Scientist: The target is the CUB domain of rat cubilin, possibly just one domain of the protein.
Target sequence: CGGTLLGDEGIFTNPGFPDSYPNNTHCEWTIVAPSGRPVSVGFPFLSIDSSGGCDQNYLIVFNGPDANSPPFGPLCGINTGIAPFYASSNRVFIRFHAEYTTRLSGFEIMWSS
Starting binder, our first reference: QELTLEEIYRIDFARNMASYSPEEIRQMWRLMRKAFERAIERLRELDTPGAARILRIIEIYYDMLKYLVENQ

Modelled complex:
């Protein structure tokens, strides 16, 4: 899971979607939209088990090309009514980390520019 | 006292929406409507137990966001 996602729009999901992600899952994506087109990131579905807090399972959106960029998150919980994240540039880095999962866990994430 | 899964998702959505202005909610709808509709279409076509579960949740959010926008 993970990789570089090229284009002006797209979607990606957890491994195994629409089923839940595996235990011990770690994925990293870099979104690269056309130069000069800031990225918007939306969360049509985002459910990340938070029974132990956001330390064990989380999603972080970074406003830039890598983890040195300003972070938004960590995101966890069954809360998918989060407003879209509006990046300042054409690059966004997204990290997903999960030690364990539940049947109701998973995500679909969209971007546009 | 036991809430259904649907009731839990509706309460969670309402809680999150309380922190946004009416204009912010309209902006969310403009950007997210197409993504919801595409996800719903794809999940209906898969027709698996996992897809059906996710579809139900997305439909709840879609319907509630649409309702909030239309009743402002």
């Amino acid at each position: 899971c993970g990789g570089t996602l090229l284009g002006d729009e797209g979607i990606f999901t957890n491994p195994g979607f629409p089923d839940s992600y595996p235990n011990n899952t770690h994925c990293e994506w870099t979104i690269v939209a056309p130069s000069g087109r800031p990225v918007s990131v939306g969360f049509p579905f985002l459910s990340i088990d938070s029974s132990g807090g956001c330390d064990q399972n989380y999603l972080i959106v970074f406003n830039g090309p890598d983890a040195n960029s300003p972070p938004f998150g960590p995101l966890c919980g069954i809360n998918t009514g989060i407003a879209p994240f509006y990046a300042s540039s054409n690059r966004v880095f997204i990290r997903f980390h999960a030690e364990y999962t539940t049947r109701l866990s998973g995500f679909e994430i969209m971007w546009s520019s | 006292q036991e809430l259904t899964l649907e009731e839990i998702y509706r309460i969670d959505f309402a809680r999150n929406m309380a922190s946004y202005s009416p204009e912010e909610i309209r902006q969310m709808w403009r950007l997210m409507r197409k993504a919801f509709e595409r996800a719903i279409e794809r999940l209906r076509e898969l027709d698996t137990p996992g897809a059906a579960r996710i579809l139900r949740i997305i439909e709840i959010y879609y319907d509630m966001l649409k309702y909030l926008v239309e009743n402002q």
All structures and binding effects discussed here are computational predictions; no experimental measurements were used.

Scientist: Does the candidate pairing A35->L with R42->Q, both in the binder's helix 2, compromise recognition of the target?

Colleague: Yes, predicted recognition is compromised, plainly though not drastically. In the reference, A35 rests against the target's M110, and R42 forms a salt bridge with its E108. The candidate has no reliably placed interface, so its new contacts can't be read. Leucine is bulkier than alanine and may crowd M110, but the pair can't be separated. The reference stays.

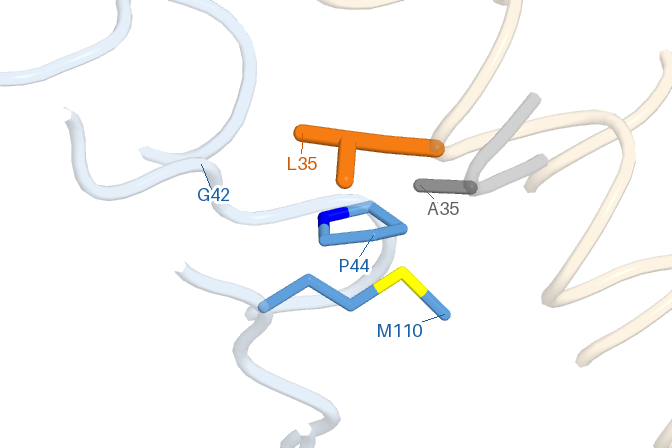
Close-up of A35->L near the target's G42, P44 and M110, with the old side chain gray, the new one orange and target residues blue. Throughout, dashed lines are the polar contacts of just the one model drawn; the text goes by what most predictions agree on, which may be fewer bonds.

Scientist: What happens to affinity for the target when L31->P, in helix 2, and T48->A, in a loop, are introduced into the binder?

Colleague: Predicted affinity falls, again by a plain margin. L31 lies against the target's Y86; P31 meets P84 instead. Residue 48 sits at the edge of P18 either way. F13 and M17 lose their contacts with G81, although F36 and M32 reach it. Proline fits poorly inside a helix, which probably contributes. The reference is unchanged.

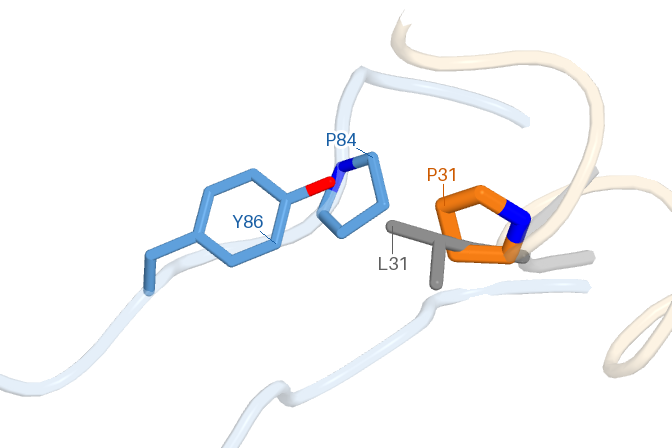
Close-up of L31->P with the target's P84 and Y86.

Scientist: Before I put L43->V and L46->V on the order sheet, tell me: do they hurt binding to the target? One is in helix 2, the other in the loop after it.

Colleague: Yes, predicted binding suffers, and badly. L43 covers the target's F17 and L46 covers P18. The candidate gives no dependable pose to compare. Valine is shorter than leucine, so lost reach toward this nonpolar patch is a reasonable inference, but neither substitution is isolated. We keep the reference.

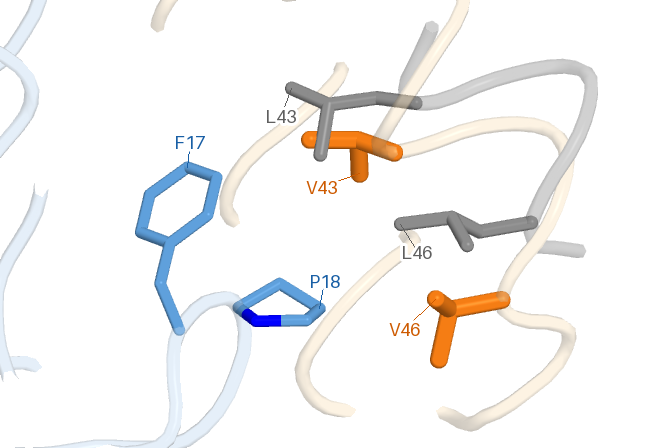
Close-up of L43->V and L46->V near the target's F17 and P18.

Scientist: Does Y9->L in helix 1, together with R53->M in helix 3, compromise recognition of the target?

Colleague: Yes, recognition is predicted to be heavily compromised. Y9 lies on the target's I78. R53 touches L104 but sits near R103, a like charge. Removing that repulsion might look attractive, yet the candidate loses any trustworthy placement. Perhaps leucine misses the aromatic surface Y9 offers; the contacts can't settle it. The reference stands.

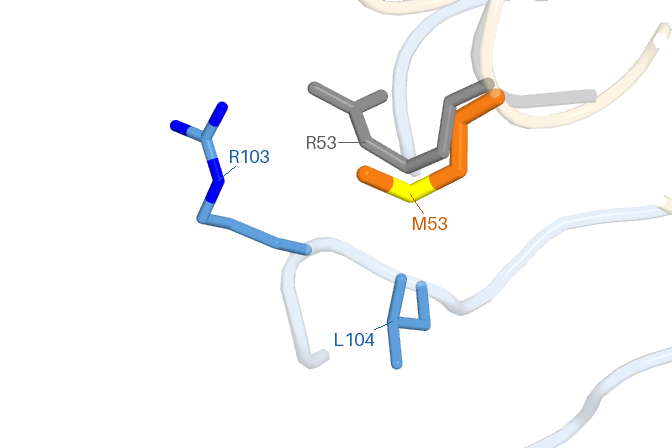
Close-up of R53->M laid onto the reference's pose, beside the target's R103 and L104.

Scientist: What happens to affinity when T48->L, in the loop, and Y61->H, in helix 3, go in together?

Colleague: Predicted affinity falls sharply. T48 only grazes the target's P18, while Y61 rests on T80. Neither replacement can be placed with confidence, so the contacts don't explain the loss or say which substitution causes it. Neither is carried forward.

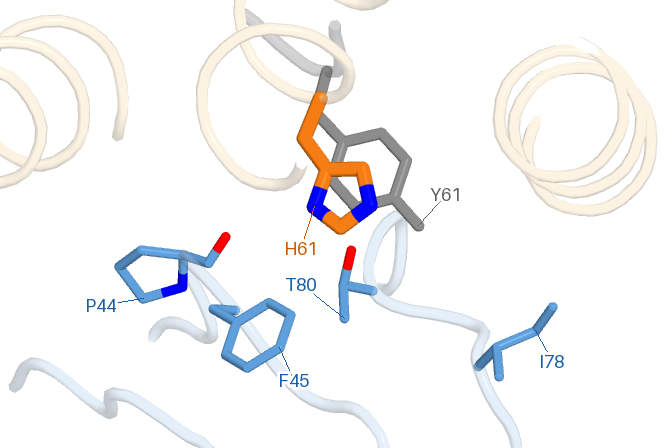
Close-up of Y61->H laid onto the reference's pose, near the target's P44, F45, I78 and T80.

Scientist: Before I put Y61->H on the order sheet with G50->S instead, both in helix 3, tell me: does the pair hurt binding?

Colleague: No, it is predicted to help, by a plain margin. G50 has only a marginal touch on the target's P18 and D19; S50 makes fuller contact with both and hydrogen-bonds to D19. H61 keeps the contact with T80. Serine's hydroxyl suits an acidic neighbor, a likely part of the gain, though the two aren't separated. It also suggests that Y61->H alone needn't explain the previous loss. S50 and H61 enter the reference.

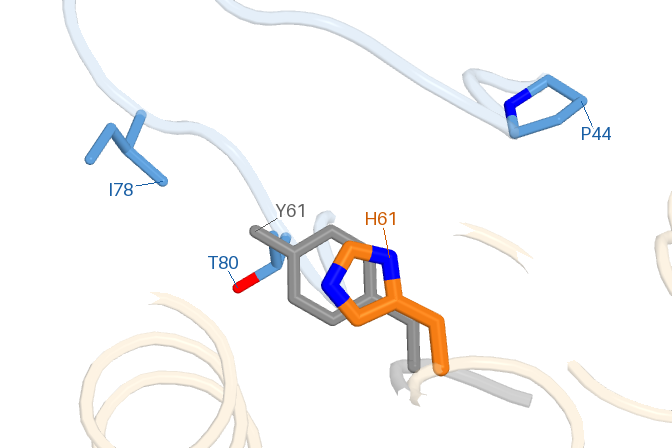
Close-up of Y61->H with the target's P44, I78 and T80.

Scientist: Does R42->Y in helix 2, with I57->L in helix 3, compromise recognition?

Colleague: No, predicted recognition is essentially unaffected. R42 gives up its salt bridge with the target's E108, and Y42 lies on F17 instead. L57 keeps only a light touch on F45, where I57 sat more firmly. A35 and R38 gain contact with I11, while M28 loses A83. Gains and losses may offset each other. With no advantage, the reference keeps R42 and I57.

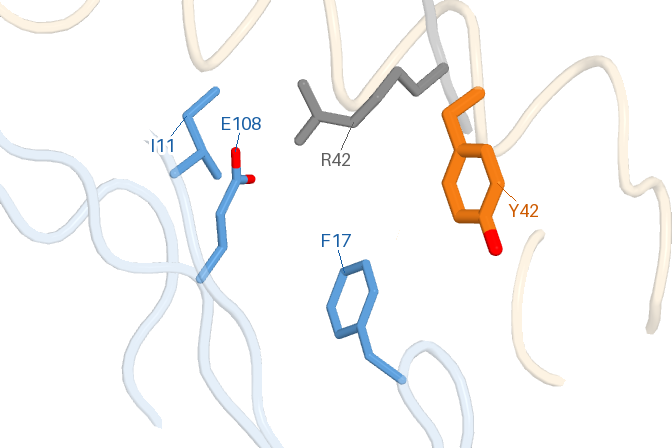
Close-up of R42->Y with the target's I11, F17 and E108.

Scientist: What happens to affinity when L5->F, in helix 1, and I58->V, in helix 3, are introduced?

Colleague: Predicted affinity drops by a large amount. L5 covers the target's L104, but F5 finds no lasting contact. I58 sits against F45; V58 only brushes F45 and P44. M32 also loses M110. Valine's smaller side chain may fill the space near F45 less well, but the L5 change could matter as much. The reference stays.

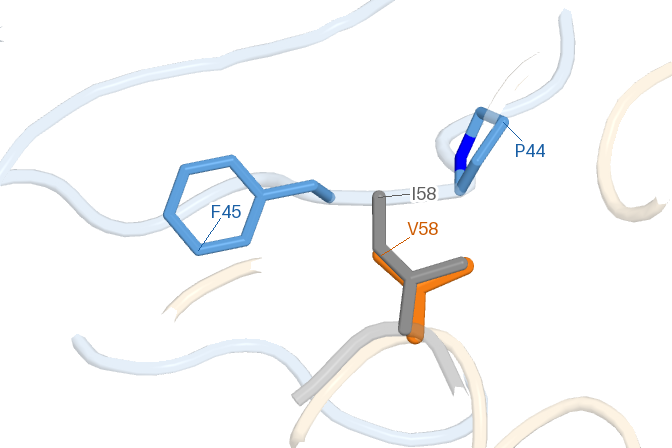
Close-up of I58->V with the target's P44 and F45.

Scientist: Before I put K34->I on the order sheet, tell me: does it hurt binding? It's a single substitution in helix 2.

Colleague: No, predicted binding improves plainly, and here the credit belongs to one change. K34 forms a salt bridge with the target's E9. I34 gives that up and lies on M110, while A35 gains P44 and R42 gains I11. A nonpolar side chain likely suits M110 better than a charged one. I34 joins the reference.

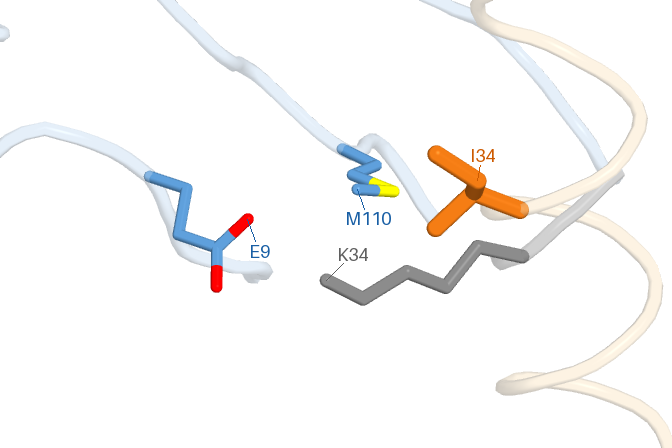
Close-up of K34->I with the target's E9 and M110.

Scientist: Does D12->K in helix 1, with H61->Y restoring the original tyrosine in helix 3, compromise recognition?

Colleague: Yes, severely, according to the predictions. In the reference, D12 hydrogen-bonds to the target's T80, and H61 also contacts T80. The candidate has no credible pose, so what K12 and Y61 would do there is unknown, as is which of them matters. D12 and H61 remain.

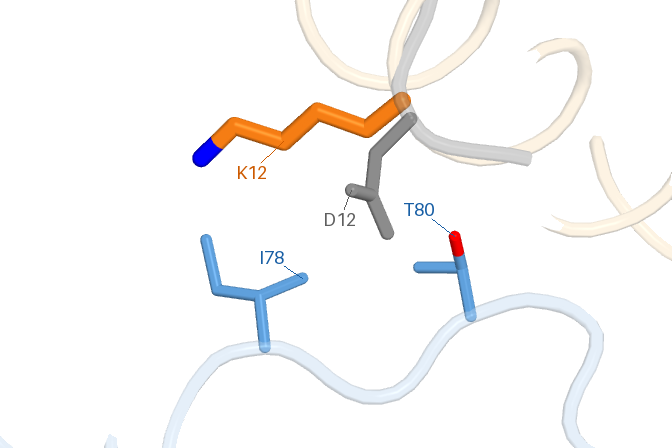
Close-up of D12->K laid onto the reference's pose, near the target's I78 and T80.

Scientist: What happens to affinity when L5->I and F13->H, both in helix 1, are introduced?

Colleague: Predicted affinity falls a long way. I5 makes only slight contact with the target's L104, where L5 sat firmly. H13 keeps its backbone hydrogen bond to T80 but loses G81. Farther off, I34 loses M110 and R38 loses its salt bridge with E9. Histidine is more polar than phenylalanine, perhaps a poorer match for this surface, but the pair is unresolved. The reference holds.

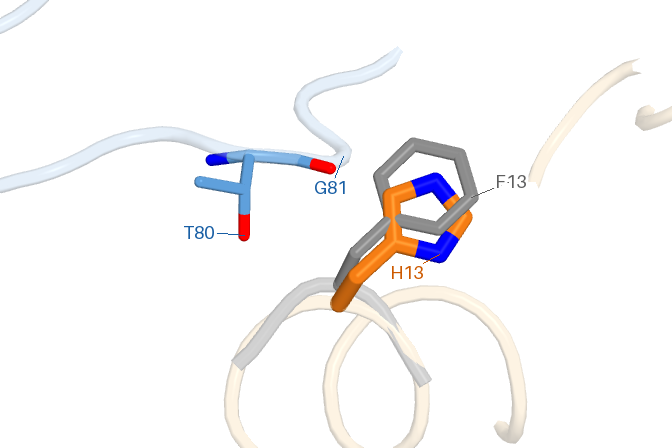
Close-up of F13->H with the target's T80 and G81.

Scientist: Before I put I34->T and R42->F on the order sheet, tell me: do they hurt binding? Both are in helix 2.

Colleague: Yes, predicted binding suffers greatly. I34 lies on the target's M110; R42 touches I11 and pairs with E108. No usable pose emerges for the candidate. Threonine is more polar than isoleucine, which may suit M110 less, consistent with the gain from K34->I. The part played by F42 stays open. Neither is kept.

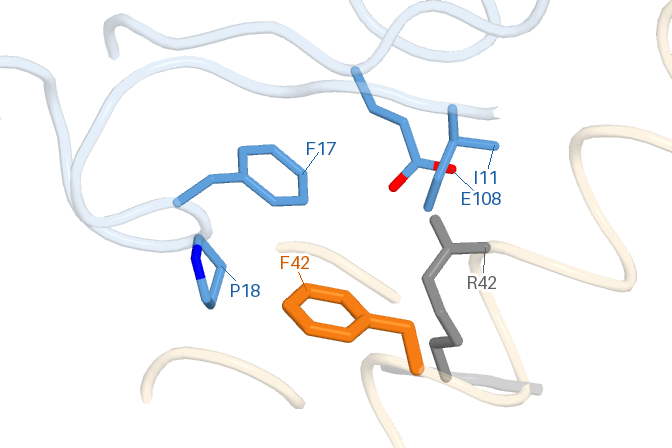
Close-up of R42->F laid onto the reference's pose, near the target's I11, F17, P18 and E108.

Scientist: Does D12->K, this time with L31->M in helix 2, compromise recognition?

Colleague: No, predicted recognition improves plainly. K12 trades the hydrogen bond to the target's T80 for contact with I78, and H61 now hydrogen-bonds to T80. M31 keeps S40, P84 and M110 and adds V41, G42 and W111. Methionine's long, flexible, nonpolar side chain probably helps it cover that surface, though the credit is shared. K12 and M31 enter the reference.

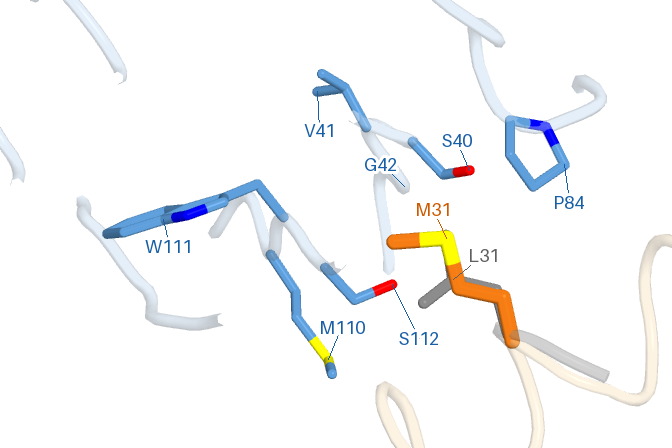
Close-up of L31->M with the target's S40, V41, G42, P84, M110, W111 and S112.

Scientist: What happens to affinity when R42->K, in helix 2, and I57->Q, in helix 3, are introduced?

Colleague: Predicted affinity falls steeply. R42 contacts the target's I11 and pairs with E108; I57 covers F45. The candidate can't be placed reliably. Lysine keeps the positive charge, so charge loss isn't the explanation. Polar glutamine facing F45 is a plausible culprit, since leucine at 57 was tolerated in an earlier pair. The reference stays.

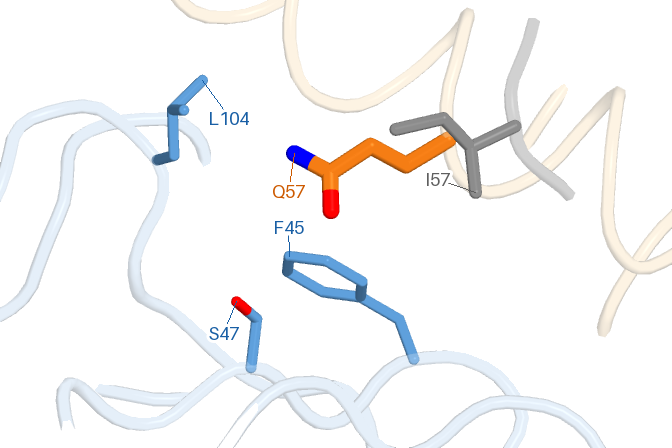
Close-up of I57->Q near the target's F45, S47 and L104.

Scientist: Before I put E23->R and I54->V on the order sheet, tell me: do they hurt binding? They sit in helices 2 and 3.

Colleague: No, the pair is predicted to be essentially neutral. Residue 23 has no lasting target contact before or after. V54 still covers the target's F17, P18 and F45, as I54 does, though A51 loses P18. Keeping a nonpolar side chain at 54 probably preserves that contact. Nothing is gained, so the reference is unchanged.

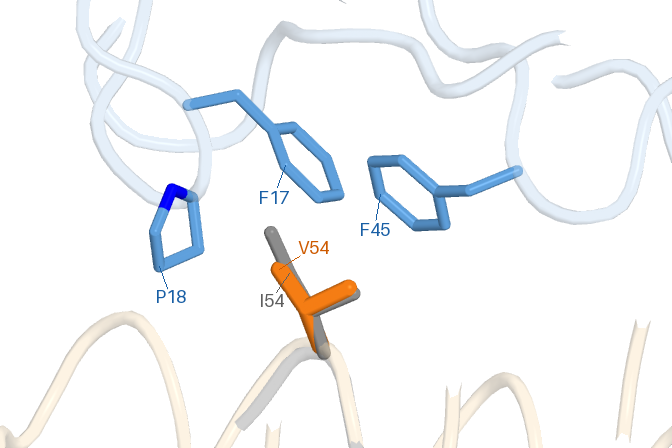
Close-up of I54->V with the target's F17, P18 and F45.

Scientist: Does M17->L in helix 1, with M28->N in helix 2, compromise recognition?

Colleague: Yes, predicted recognition is strongly compromised. L17 loses the target's G81. N28 gives up A83, keeps P84, and gains contact and a hydrogen bond with Y86. Meanwhile Q27 loses Y86, and N16 loses its hydrogen bond to the backbone of T80. Asparagine's polarity may suit this largely nonpolar spot poorly, even with a new hydrogen bond. Both methionines stay.

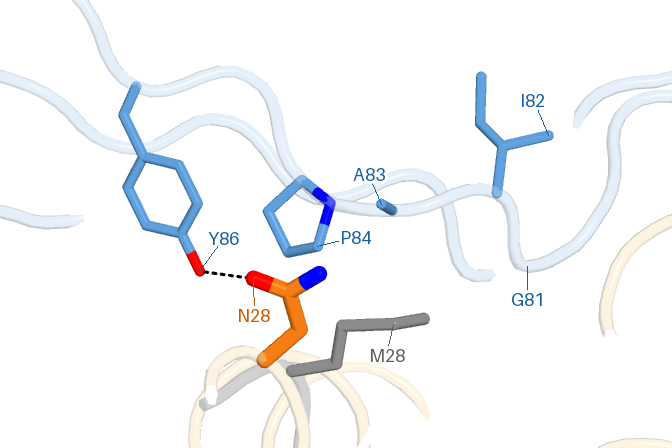
Close-up of M28->N with the target's G81, I82, A83, P84 and Y86.

Scientist: What happens to affinity when Y20->N, in the loop between helices 1 and 2, is introduced alone?

Colleague: Predicted affinity falls by a large margin, and this substitution alone accounts for it. Y20 covers the target's I82 and A83 and hydrogen-bonds to the backbone of A83. N20 keeps none of that, and M31 and I34 lose contacts too. Asparagine is smaller and lacks the aromatic ring, a likely reason. Y20 remains.

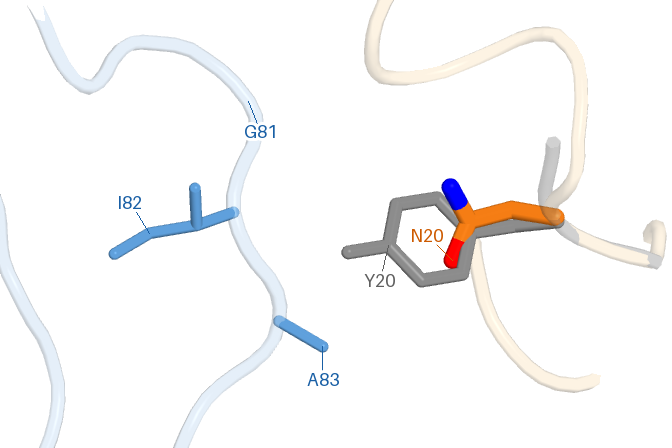
Close-up of Y20->N with the target's G81, I82 and A83.

Scientist: Before I put A39->N, in helix 2, and A51->S, in helix 3, on the order sheet, tell me: do they hurt binding?

Colleague: Yes, predicted binding suffers severely. A39 lies at the fringe of the target's P44 and E108, and A51 rests on P18. With no dependable pose, the contacts don't explain the drop. Added polarity or bulk could be involved, but the pair hides which position is sensitive. The reference keeps both alanines.

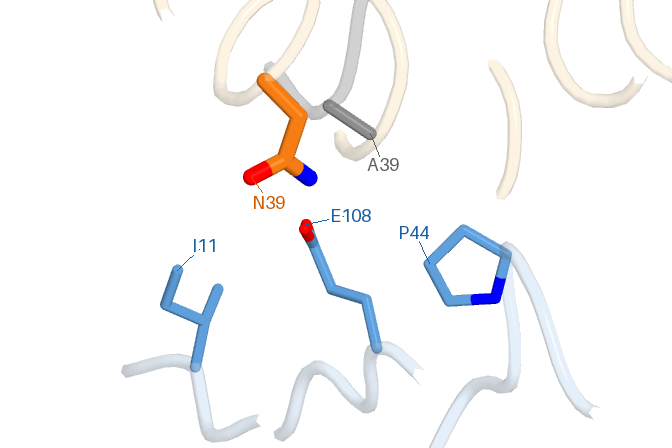
Close-up of A39->N laid onto the reference's pose, near the target's I11, P44 and E108.

Scientist: Does I58->M alone, in helix 3, compromise recognition?

Colleague: Yes, predicted recognition is badly compromised, and nothing else changed. I58 sits on the target's F45; M58 shifts to P44. M31 loses W111, I34 loses M110 and I54 loses P18. Methionine is also nonpolar, so polarity isn't the issue; its longer, more flexible shape may simply fit worse here. I58 stays.

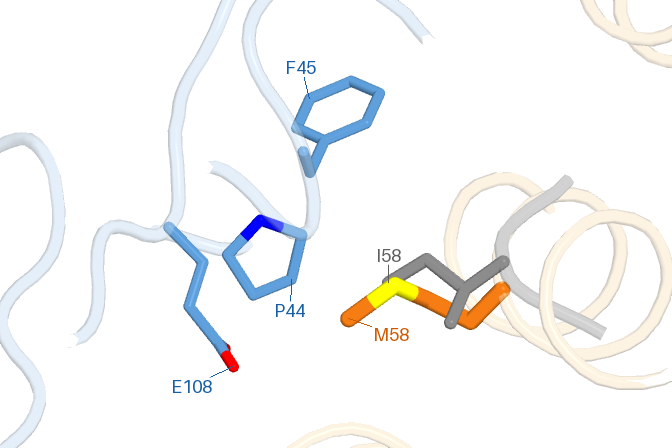
Close-up of I58->M with the target's P44, F45 and E108.

Scientist: Which design finishes as the best, then?

Colleague: The reference carrying D12->K, L31->M, K34->I, G50->S and Y61->H. It is predicted to be far better than the starting binder.
Final binder sequence: QELTLEEIYRIKFARNMASYSPEEIRQMWRMMRIAFERAIERLRELDTPSAARILRIIEIHYDMLKYLVENQ

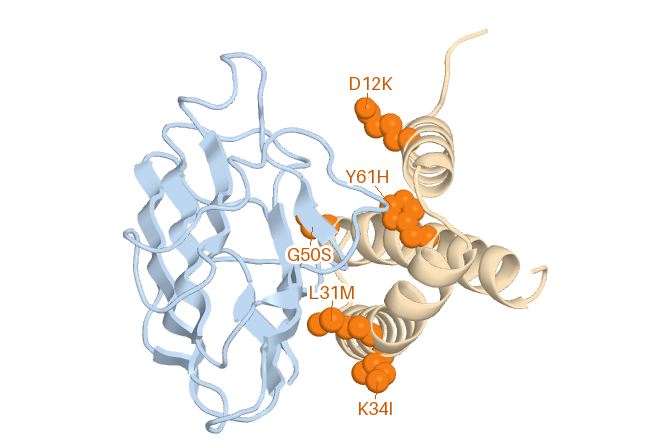
The whole final complex, with the target pale blue, the binder pale orange and the side chains that differ from the start shown as orange spheres.

Scientist: So what does this target want from a binder?

Colleague: The predictions favor a mostly nonpolar face with a few polar contacts around it. In helix 2, they favor isoleucine at 34 against the target's M110, and methionine at 31 across S40 through G42, P84, M110 and W111, though M31 arrived with K12. Y20 should stay, for I82 and A83. In helix 3, I58 should stay against F45: methionine fails alone, and valine fails in a pair. Position 57 seems to want a nonpolar side chain, and 54 accepts isoleucine or valine.

For polar contacts, S50 beside D19 and H61 beside T80 are favored as a pair. R38 and R42 can pair with E9 and E108, but R42->Y came out neutral in its pair, so that second salt bridge may not be essential.

What to avoid: asparagine at 20, and, more tentatively, proline at 31, asparagine at 28, and shortened side chains at 43 and 46 near F17 and P18. Those last warnings come from paired substitutions, so the blame within each pair remains unsettled.